# A phenylalanine on an open strand: redesigning a nanobody, mutation by mutation

Let me start with a phenylalanine. It sits on a β-strand of our target with its aromatic ring available to a partner, a valine just before it and lysines close by in sequence. Greasy surface ringed by positive charge: that is the problem a binder has to solve here.

The target is the AB hydrolase-1 domain-containing protein from unclassified Mesotoga, and the sequence shown may be only one domain of it. The binder is a nanobody, a single antibody domain that reaches its target mainly through three loops, CDR1, CDR2 and CDR3. Every structure and every binding effect I describe is computed; nothing here has been measured.

Target sequence: MKNSVLAVIALLSTSLFAQDVPELYSAPVKKVQVGEIEMAYKVFGKGSPLLMIAGYGSPLESWDPYVVSALSKEFTVIVFDNRGIGRSTTSNATPSIELFAKGAADLVRTIGFEKVSVMG

Starting nanobody: QVQLVESGGGLVQAGGSLRLSCAASGRTSSIYGMGWFRQAPGKEREIVGAIRWEKGSTYYADSVRGRVTISRDYAQNTVYLQMNSLKPEDTAVYYCAAETIYTNLERTGEENFDYWGQGTQVTVSS

The predicted pose of the binder on its target:
Amino acid sequence: MKNSVLAVIALLSTSLFAQDVPELYSAPVKKVQVGEIEMAYKVFGKGSPLLMIAGYGSPLESWDPYVVSALSKEFTVIVFDNRGIGRSTTSNATPSIELFAKGAADLVRTIGFEKVSVMG
Amino acid sequence: QVQLVESGGGLVQAGGSLRLSCAASGRTSSIYGMGWFRQAPGKEREIVGAIRWEKGSTYYADSVRGRVTISRDYAQNTVYLQMNSLKPEDTAVYYCAAETIYTNLERTGEENFDYWGQGTQVTVSS
């Protein structure tokens, strides 16, 4: 790429980031006790609650920020670090899909949502 | 989940000052921001101002700019509204509100706040 084209792209990109930081990155992390562990999460957007469950081992920042931003226009998005991931702690409990699913369900209830839609 | 209790309302003469308090309890760790709203008789509820809970940055409506200050005691989960140079048109029920759903947008509408107090009456006499 030519230097002048790179400079224009860089200037536009810098301006966009400075003025329009995705909520996935700009929302402060919150932490809450869920059973024996402390879970990290973010809640943003407007609409029906939507719990986004990332792939195993993936922290909440692993989502595409533009996909999350689009969803946050129609949903109140809940993203989180599952047990042992990112800013969430873990316990001596044996890992299992059931344990992680229970953790996600318990998080939702603990932070004040009774019913949520789920995507993975 | 989050409970909000306002206090400090009452009768005050025009030109006077009043300080409102709002104590938050329950799941206060989930709070991203706090705001003050007011509703005068026969009018829609309107924002007075708001504060980002962790950073402490503030927003004020133009109608009160320069006459109010919002502050917080982070350790006591309490937000304050200091009102100076009060006018009869400031007579209203004042509501404390909390935001537990984050937004980048300016906090100008009540739809951004998901928990509300019962309100405290402020009456400014001439």

Residues are numbered sequentially along each chain, not by an antibody scheme.

Our phenylalanine is the target's F44. Around it lie V43 and T76, the loop residues A27 and P28, the lysines K30 and K31, and a second patch running from R109 to F113.

In the starting model, CDR3 covers the greasy center. The binder's I101 rests against V43, F44 and T76, while Y102 covers S26, A27, P28 and F44. N104 hydrogen-bonds to S26 and to the backbone of V21. From CDR1, Y32 reaches P28 and K30, R27 reaches T110, and the backbones of S29 and I31 hydrogen-bond to K30. E54 in CDR2 forms a salt bridge with K30. As we go, try to guess each outcome from the chemistry.

## Y102→A + E111→L

The first candidate changes two CDR3 residues, and it is predicted to bind much more weakly. The starting design remains the running best. Before the change, Y102 lies over S26, A27, P28 and F44, and its backbone pairs with that of V43. E111 sits against the target's K46. The model gives no reliable placement for either new residue. Alanine removes a whole aromatic ring, and leucine removes a negative charge near a lysine; either loss could plausibly hurt, and the pair cannot be separated.

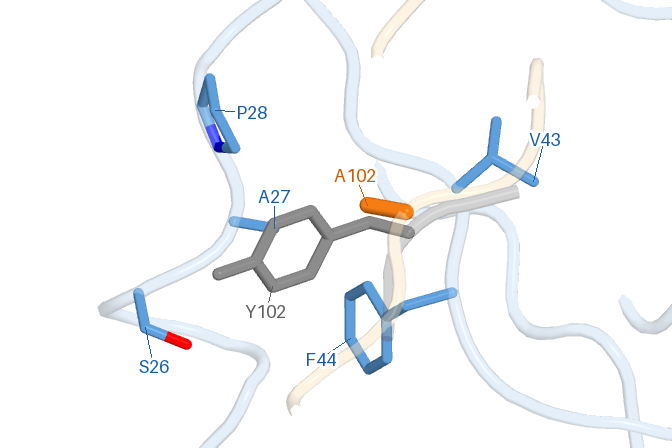
Close-up of Y102→A laid onto the earlier design's pose, with the old side chain gray, the new one orange, and target residues S26, A27, P28, V43 and F44 blue. In every panel, a dashed line is a polar contact in that particular model; the text follows the consensus of the predictions, so the two can differ.

## Y32→T

Now CDR1. This candidate is predicted to bind much more weakly than the running best, which stays unchanged. Y32 contacts P28 and K30, and its side chain hydrogen-bonds to the backbones of P28 and V43. With threonine, the model no longer settles on a trustworthy arrangement. Threonine keeps a hydroxyl but has no ring, so the likely cost is the lost aromatic surface and reach.

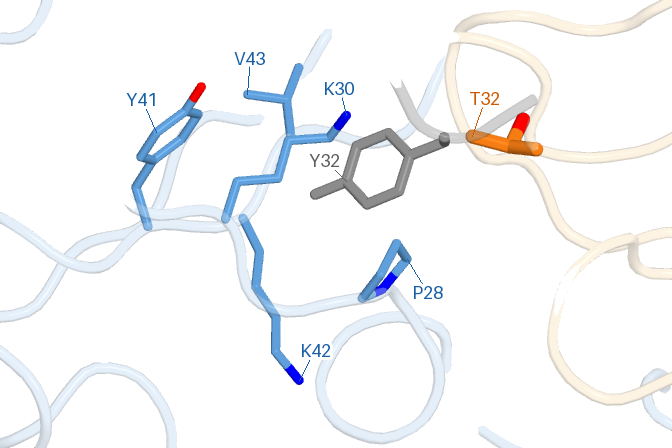
Close-up of Y32→T with target residues P28, K30, Y41, K42 and V43.

## Y32→K

At the same position, lysine is also predicted to weaken binding by a large margin, and the mutation is not carried forward. The tyrosine being replaced still has its contacts with P28 and K30 and its two hydrogen bonds to target backbone. The lysine's own contacts cannot be read with confidence. A plausible reason for the loss is charge: lysine brings a positive group to a spot where the target already presents K30.

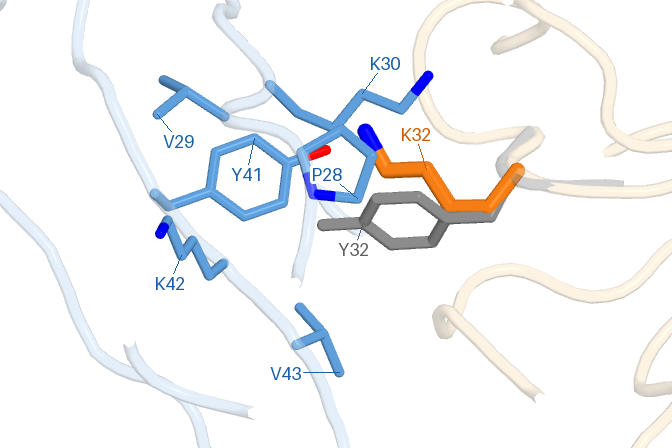
Close-up of Y32→K laid onto the earlier design's pose, with target residues P28, V29, K30, Y41, K42 and V43.

## Y32→I + N104→G

This candidate pairs a CDR1 mutation with one in CDR3. Its predicted binding is much weaker, and the running best is still the starting design. Isoleucine replaces the tyrosine beside P28 and K30. Glycine replaces N104, which touches E23 and hydrogen-bonds to S26 and to the backbone of V21. No dependable pose emerges for either replacement. Both mutations remove polar side-chain groups, which may explain the drop, but the blame cannot be divided between them.

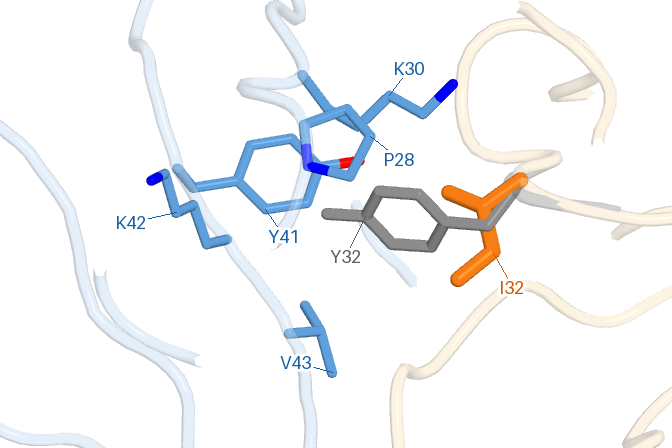
Close-up of Y32→I laid onto the earlier design's pose, with target residues P28, K30, Y41, K42 and V43.

## T100→F

Up in CDR3, phenylalanine for T100 leaves predicted binding about where it was. The mutation is set aside. T100 makes only a glancing contact with V43, and so does F100. Elsewhere, S30 gains a hydrogen bond to Y41, while N104 loses its bonds to S26 and the V21 backbone. The added ring finds no substantial new partner, which may be why its size brings no benefit.

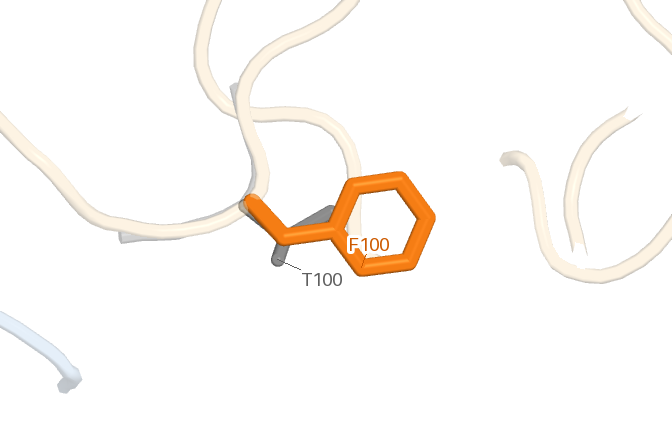
Close-up of T100→F, with no target residue close enough to be drawn.

## Y32→W

Back to CDR1, with a larger aromatic. Tryptophan here is predicted to bind much more weakly, so Y32 stays in the running best. The tyrosine's ring lies by P28 and K30, and its side chain bonds to the backbones of P28 and V43. For tryptophan, the predicted placement is too uncertain to interpret. Since tryptophan is aromatic but lacks tyrosine's hydroxyl, a ring alone seems not to be enough.

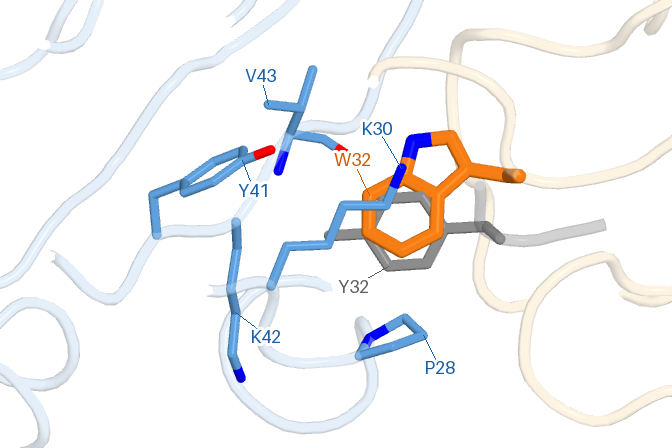
Close-up of Y32→W with target residues P28, K30, Y41, K42 and V43.

## T108→L

T108 is in CDR3 but has no lasting contact with the target. Changing it to leucine produces no meaningful shift in predicted binding, and the running best keeps its threonine. L108 has no lasting contact either. A greasier side chain pointing at nothing on the target would be expected to add little.

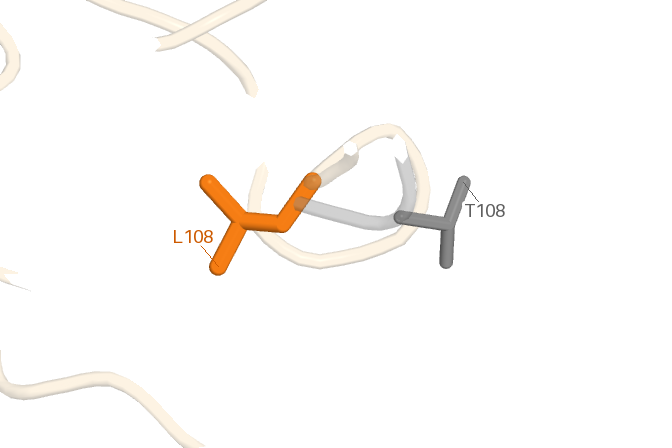
Close-up of T108→L, with no target residue close enough to be drawn.

## I101→L

Isoleucine to leucine looks gentle: same atoms, different branching. Yet this candidate is predicted to bind far more weakly, and it is not adopted. I101 sits against V43, F44 and T76, the greasy center of the site. With leucine, the model offers no placement worth trusting. Size and polarity barely change, so side-chain shape is the natural suspect, though the contacts cannot confirm it.

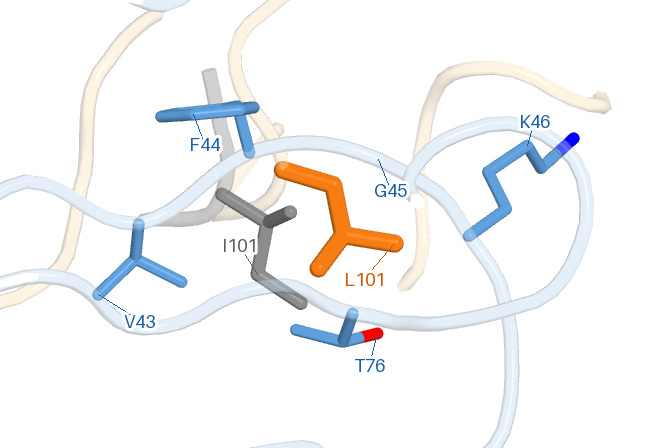
Close-up of I101→L with target residues V43, F44, G45, K46 and T76.

## S29→E + I31→W

Two CDR1 residues change together here, and predicted binding falls sharply. The running best is untouched. In it, S29 and I31 both use their backbones to hydrogen-bond with K30. Neither E29 nor W31 has a position we can rely on. Glutamate might have been expected to like a lysine, but both new side chains are much bulkier than serine or isoleucine, respectively in one case and modestly in the other, and crowding may disturb the loop. Which mutation matters more is unknown.

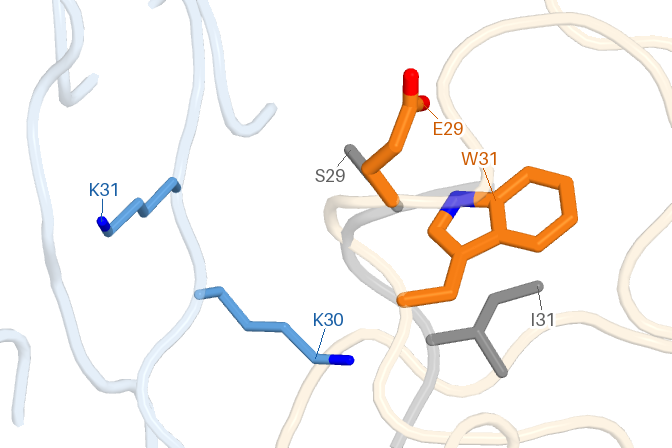
Close-up of S29→E + I31→W with target residues K30 and K31.

## I31→M + Y102→F

This candidate joins a CDR1 mutation to one in CDR3. It is predicted to bind more weakly, a plain loss, and the running best holds. I31 bonds to K30 through its backbone, and Y102 covers S26, A27, P28 and F44. The new residues' contacts are not predicted clearly enough to compare. Phenylalanine keeps the ring at 102 but drops the hydroxyl, so lost polarity may contribute; the methionine may matter too.

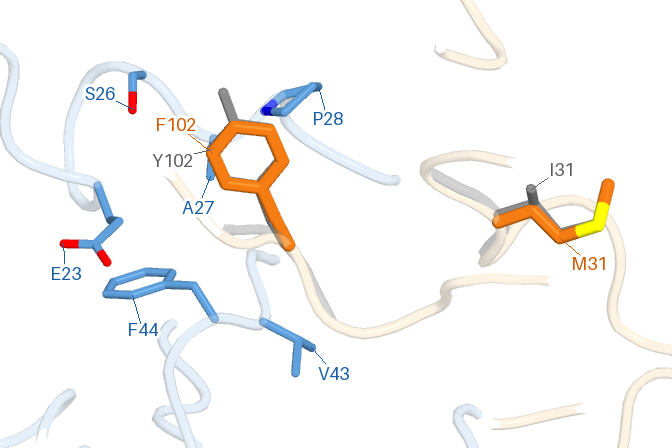
Close-up of Y102→F + I31→M with target residues E23, S26, A27, P28, V43 and F44.

## Y102→W

Now tryptophan at 102, on its own. This candidate is predicted to bind more tightly, and it becomes the running best. W102 keeps everything Y102 had: contact with S26, A27, P28 and F44, and the backbone pairing with V43. It also gains a side-chain hydrogen bond to S26. The likely advantage is a larger aromatic surface that still carries a polar group.

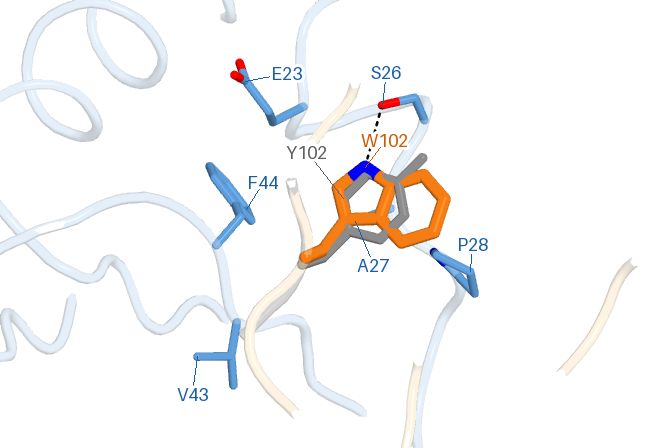
Close-up of Y102→W with target residues E23, S26, A27, P28, V43 and F44.

## R27→T

Starting from the tryptophan design, we shorten a CDR1 side chain. Predicted binding tightens again, and R27→T is carried forward. R27 touches T110 and I111 and hydrogen-bonds to the backbone of T110. T27 keeps that bond and now lies against V32, while the side chain of S29 picks up a bond to the backbone of K31. A small, uncharged residue probably suits this spot beside a valine better than a long, charged one.

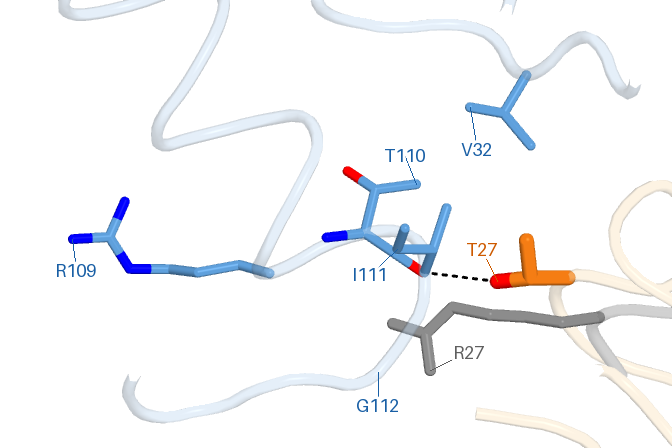
Close-up of R27→T with target residues V32, R109, T110, I111 and G112.

## R52→D + N112→D

Two aspartates enter together, one in CDR2 and one in CDR3. The pair is predicted to bind more tightly and joins the running best. D52, like R52 before it, has no steady target contact; D112 comes just within reach of K46. Elsewhere, I101 gains the target's F113 and W102 gains E23, while N104 loses its bonds to S26 and the V21 backbone. Added negative charge may suit a lysine-rich face, but neither mutation has been tested alone.

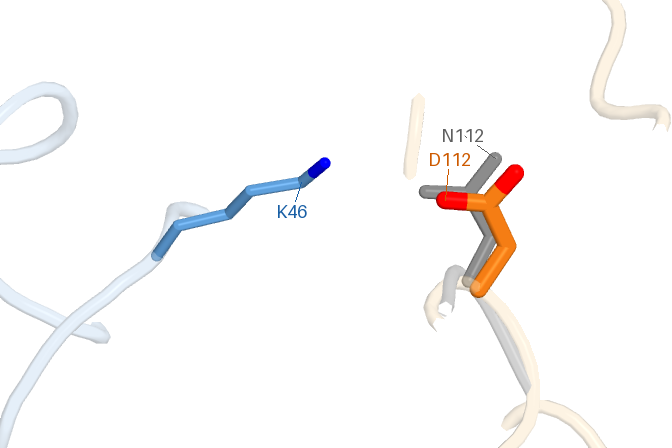
Close-up of N112→D with target residue K46.

## T100→I

We return to position 100, this time with isoleucine and in the updated background. The candidate is predicted to bind more tightly, and it is the new running best. T100 only grazed V43; I100 rests against the target's F113. A greasy side chain meeting a greasy ring is a reasonable explanation.

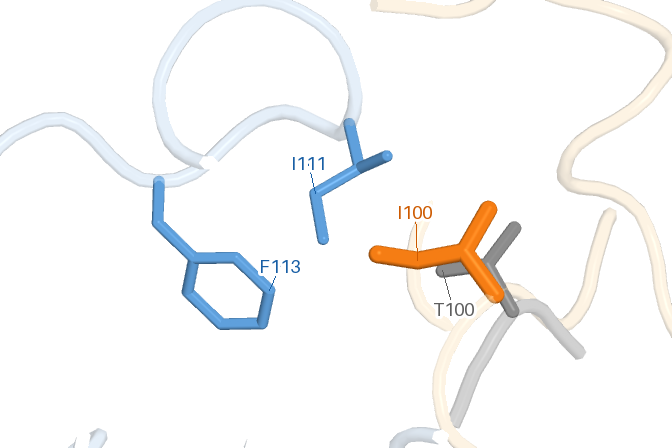
Close-up of T100→I with target residues I111 and F113.

## I101→V + R107→E

Two CDR3 mutations, and essentially no change in predicted binding. The running best stays as it is. V101 keeps V43, F44 and T76 but gives up F113, as might be expected of a slightly smaller side chain. Position 107 has no steady contact before or after. Around them, Q1 loses its backbone pairing with T110, and T27 loses V32 and its bond to T110. In return, the S29 backbone bonds to K30, S30 meets I111 and I100 meets G112. Gains and losses may simply offset each other.

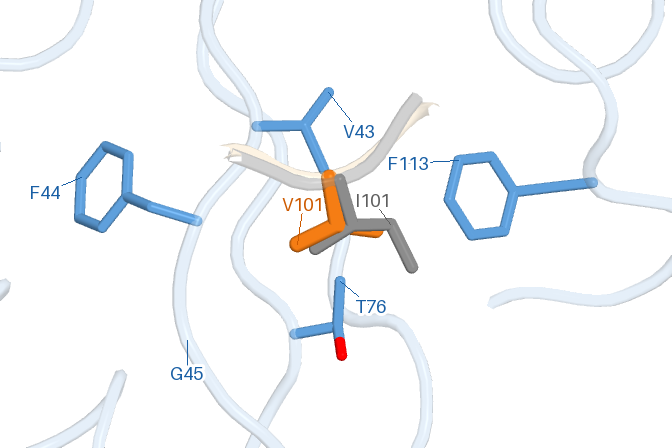
Close-up of I101→V with target residues V43, F44, G45, T76 and F113.

## I101→D

Aspartate at the same position is predicted to weaken binding greatly, so I101 remains. That isoleucine touches V43, F44, T76 and F113. No believable pose is available for D101. The probable trouble is a negative charge placed in mostly greasy surroundings.

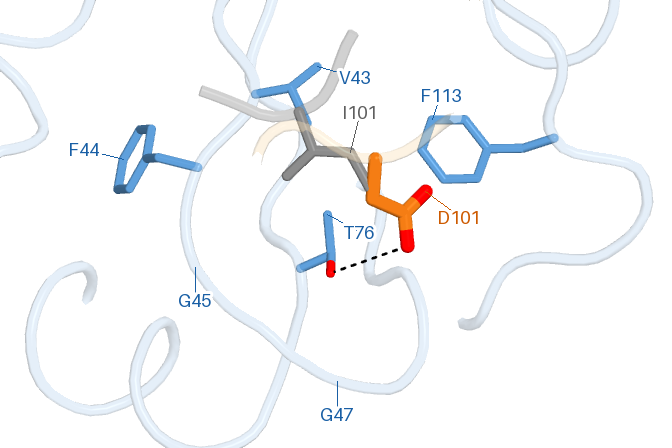
Close-up of I101→D with target residues V43, F44, G45, G47, T76 and F113.

## I31→Y

In CDR1, tyrosine for I31 is predicted to bind more weakly, and the mutation is dropped. Y31 keeps the backbone bond to K30. Q1 and T27 lose their contacts with T110 and V32; S29 bonds to K30 through its backbone, S30 meets I111, and the binder's Y115 bonds to the backbone of G112. We saw nearly the same reshuffling with I101→V + R107→E, at no predicted cost, so these contacts do not explain the loss.

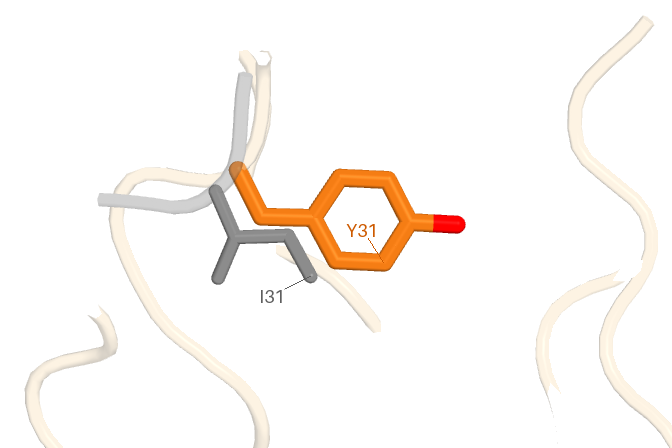
Close-up of I31→Y, with no target residue close enough to be drawn.

## S29→Y

Next door, S29→Y is predicted to bind far more weakly, and the running best keeps its serine. Serine's side chain bonds to the backbone of K31. Y29 instead spreads over V32, T110 and I111 and bonds to the backbone of T110, while T27 loses its contacts with V32 and T110 and Q1 loses its pairing with T110. The large ring seems to take over T27's territory, though this exchange alone does not account for so large a drop.

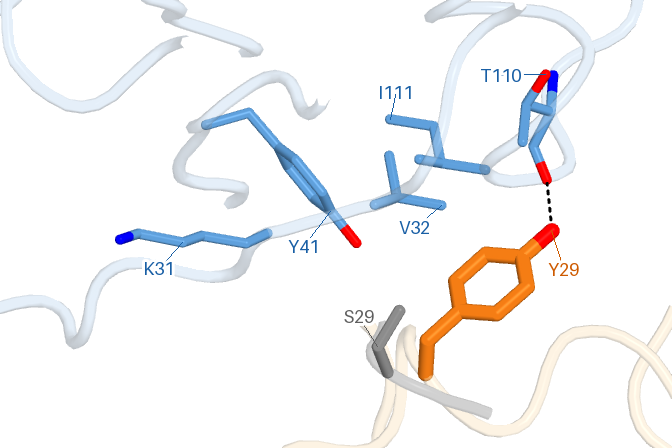
Close-up of S29→Y with target residues K31, V32, Y41, T110 and I111.

## The overall best

The trials end here, and the best design is the one with Y102→W, R27→T, R52→D + N112→D and T100→I. It is predicted to bind far more tightly than the starting nanobody, with a confidently modelled interface.

Final nanobody: QVQLVESGGGLVQAGGSLRLSCAASGTTSSIYGMGWFRQAPGKEREIVGAIDWEKGSTYYADSVRGRVTISRDYAQNTVYLQMNSLKPEDTAVYYCAAEIIWTNLERTGEEDFDYWGQGTQVTVSS

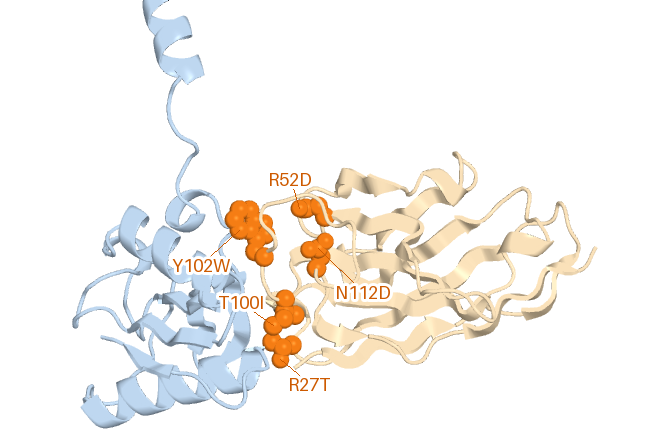
The whole final complex, with the target pale blue, the binder pale orange, and the side chains that differ from the start shown as orange spheres.

## What this target wants from a binder

The predictions favor a greasy CDR3 center framed by precise polar contacts from CDR1. At 101, they favor a β-branched aliphatic side chain against V43, F44 and T76. Isoleucine serves well, and valine appears tolerable, although it was tried only alongside R107→E. Leucine and aspartate are both strongly disfavored.

At 102, they favor a large aromatic with a polar group, and tryptophan comes out ahead of tyrosine. Alanine and phenylalanine appear in weaker candidates, but each came with a second mutation. At 100, isoleucine gains by meeting the target's F113, whereas phenylalanine, tried in an earlier background, gained nothing.

In CDR1, the advice is to keep Y32, whose ring and hydroxyl work together against P28, K30 and V43. Threonine, lysine and tryptophan each fail to replace it in the predictions, and isoleucine fares no better in its paired test. Position 27 favors a small polar residue near V32 and T110. Position 29 favors staying small: tyrosine is strongly disfavored, and glutamate did badly in company with I31→W. Isoleucine is the safest choice at 31, since tyrosine alone weakens predicted binding and the tryptophan and methionine pairs also lose.

Finally, negative charge facing the target's lysines may help, as the paired aspartates at 52 and 112 suggest, but its placement matters: it should stay out of the greasy center. And a mutation with no target contact, such as T108→L, should not be expected to do much.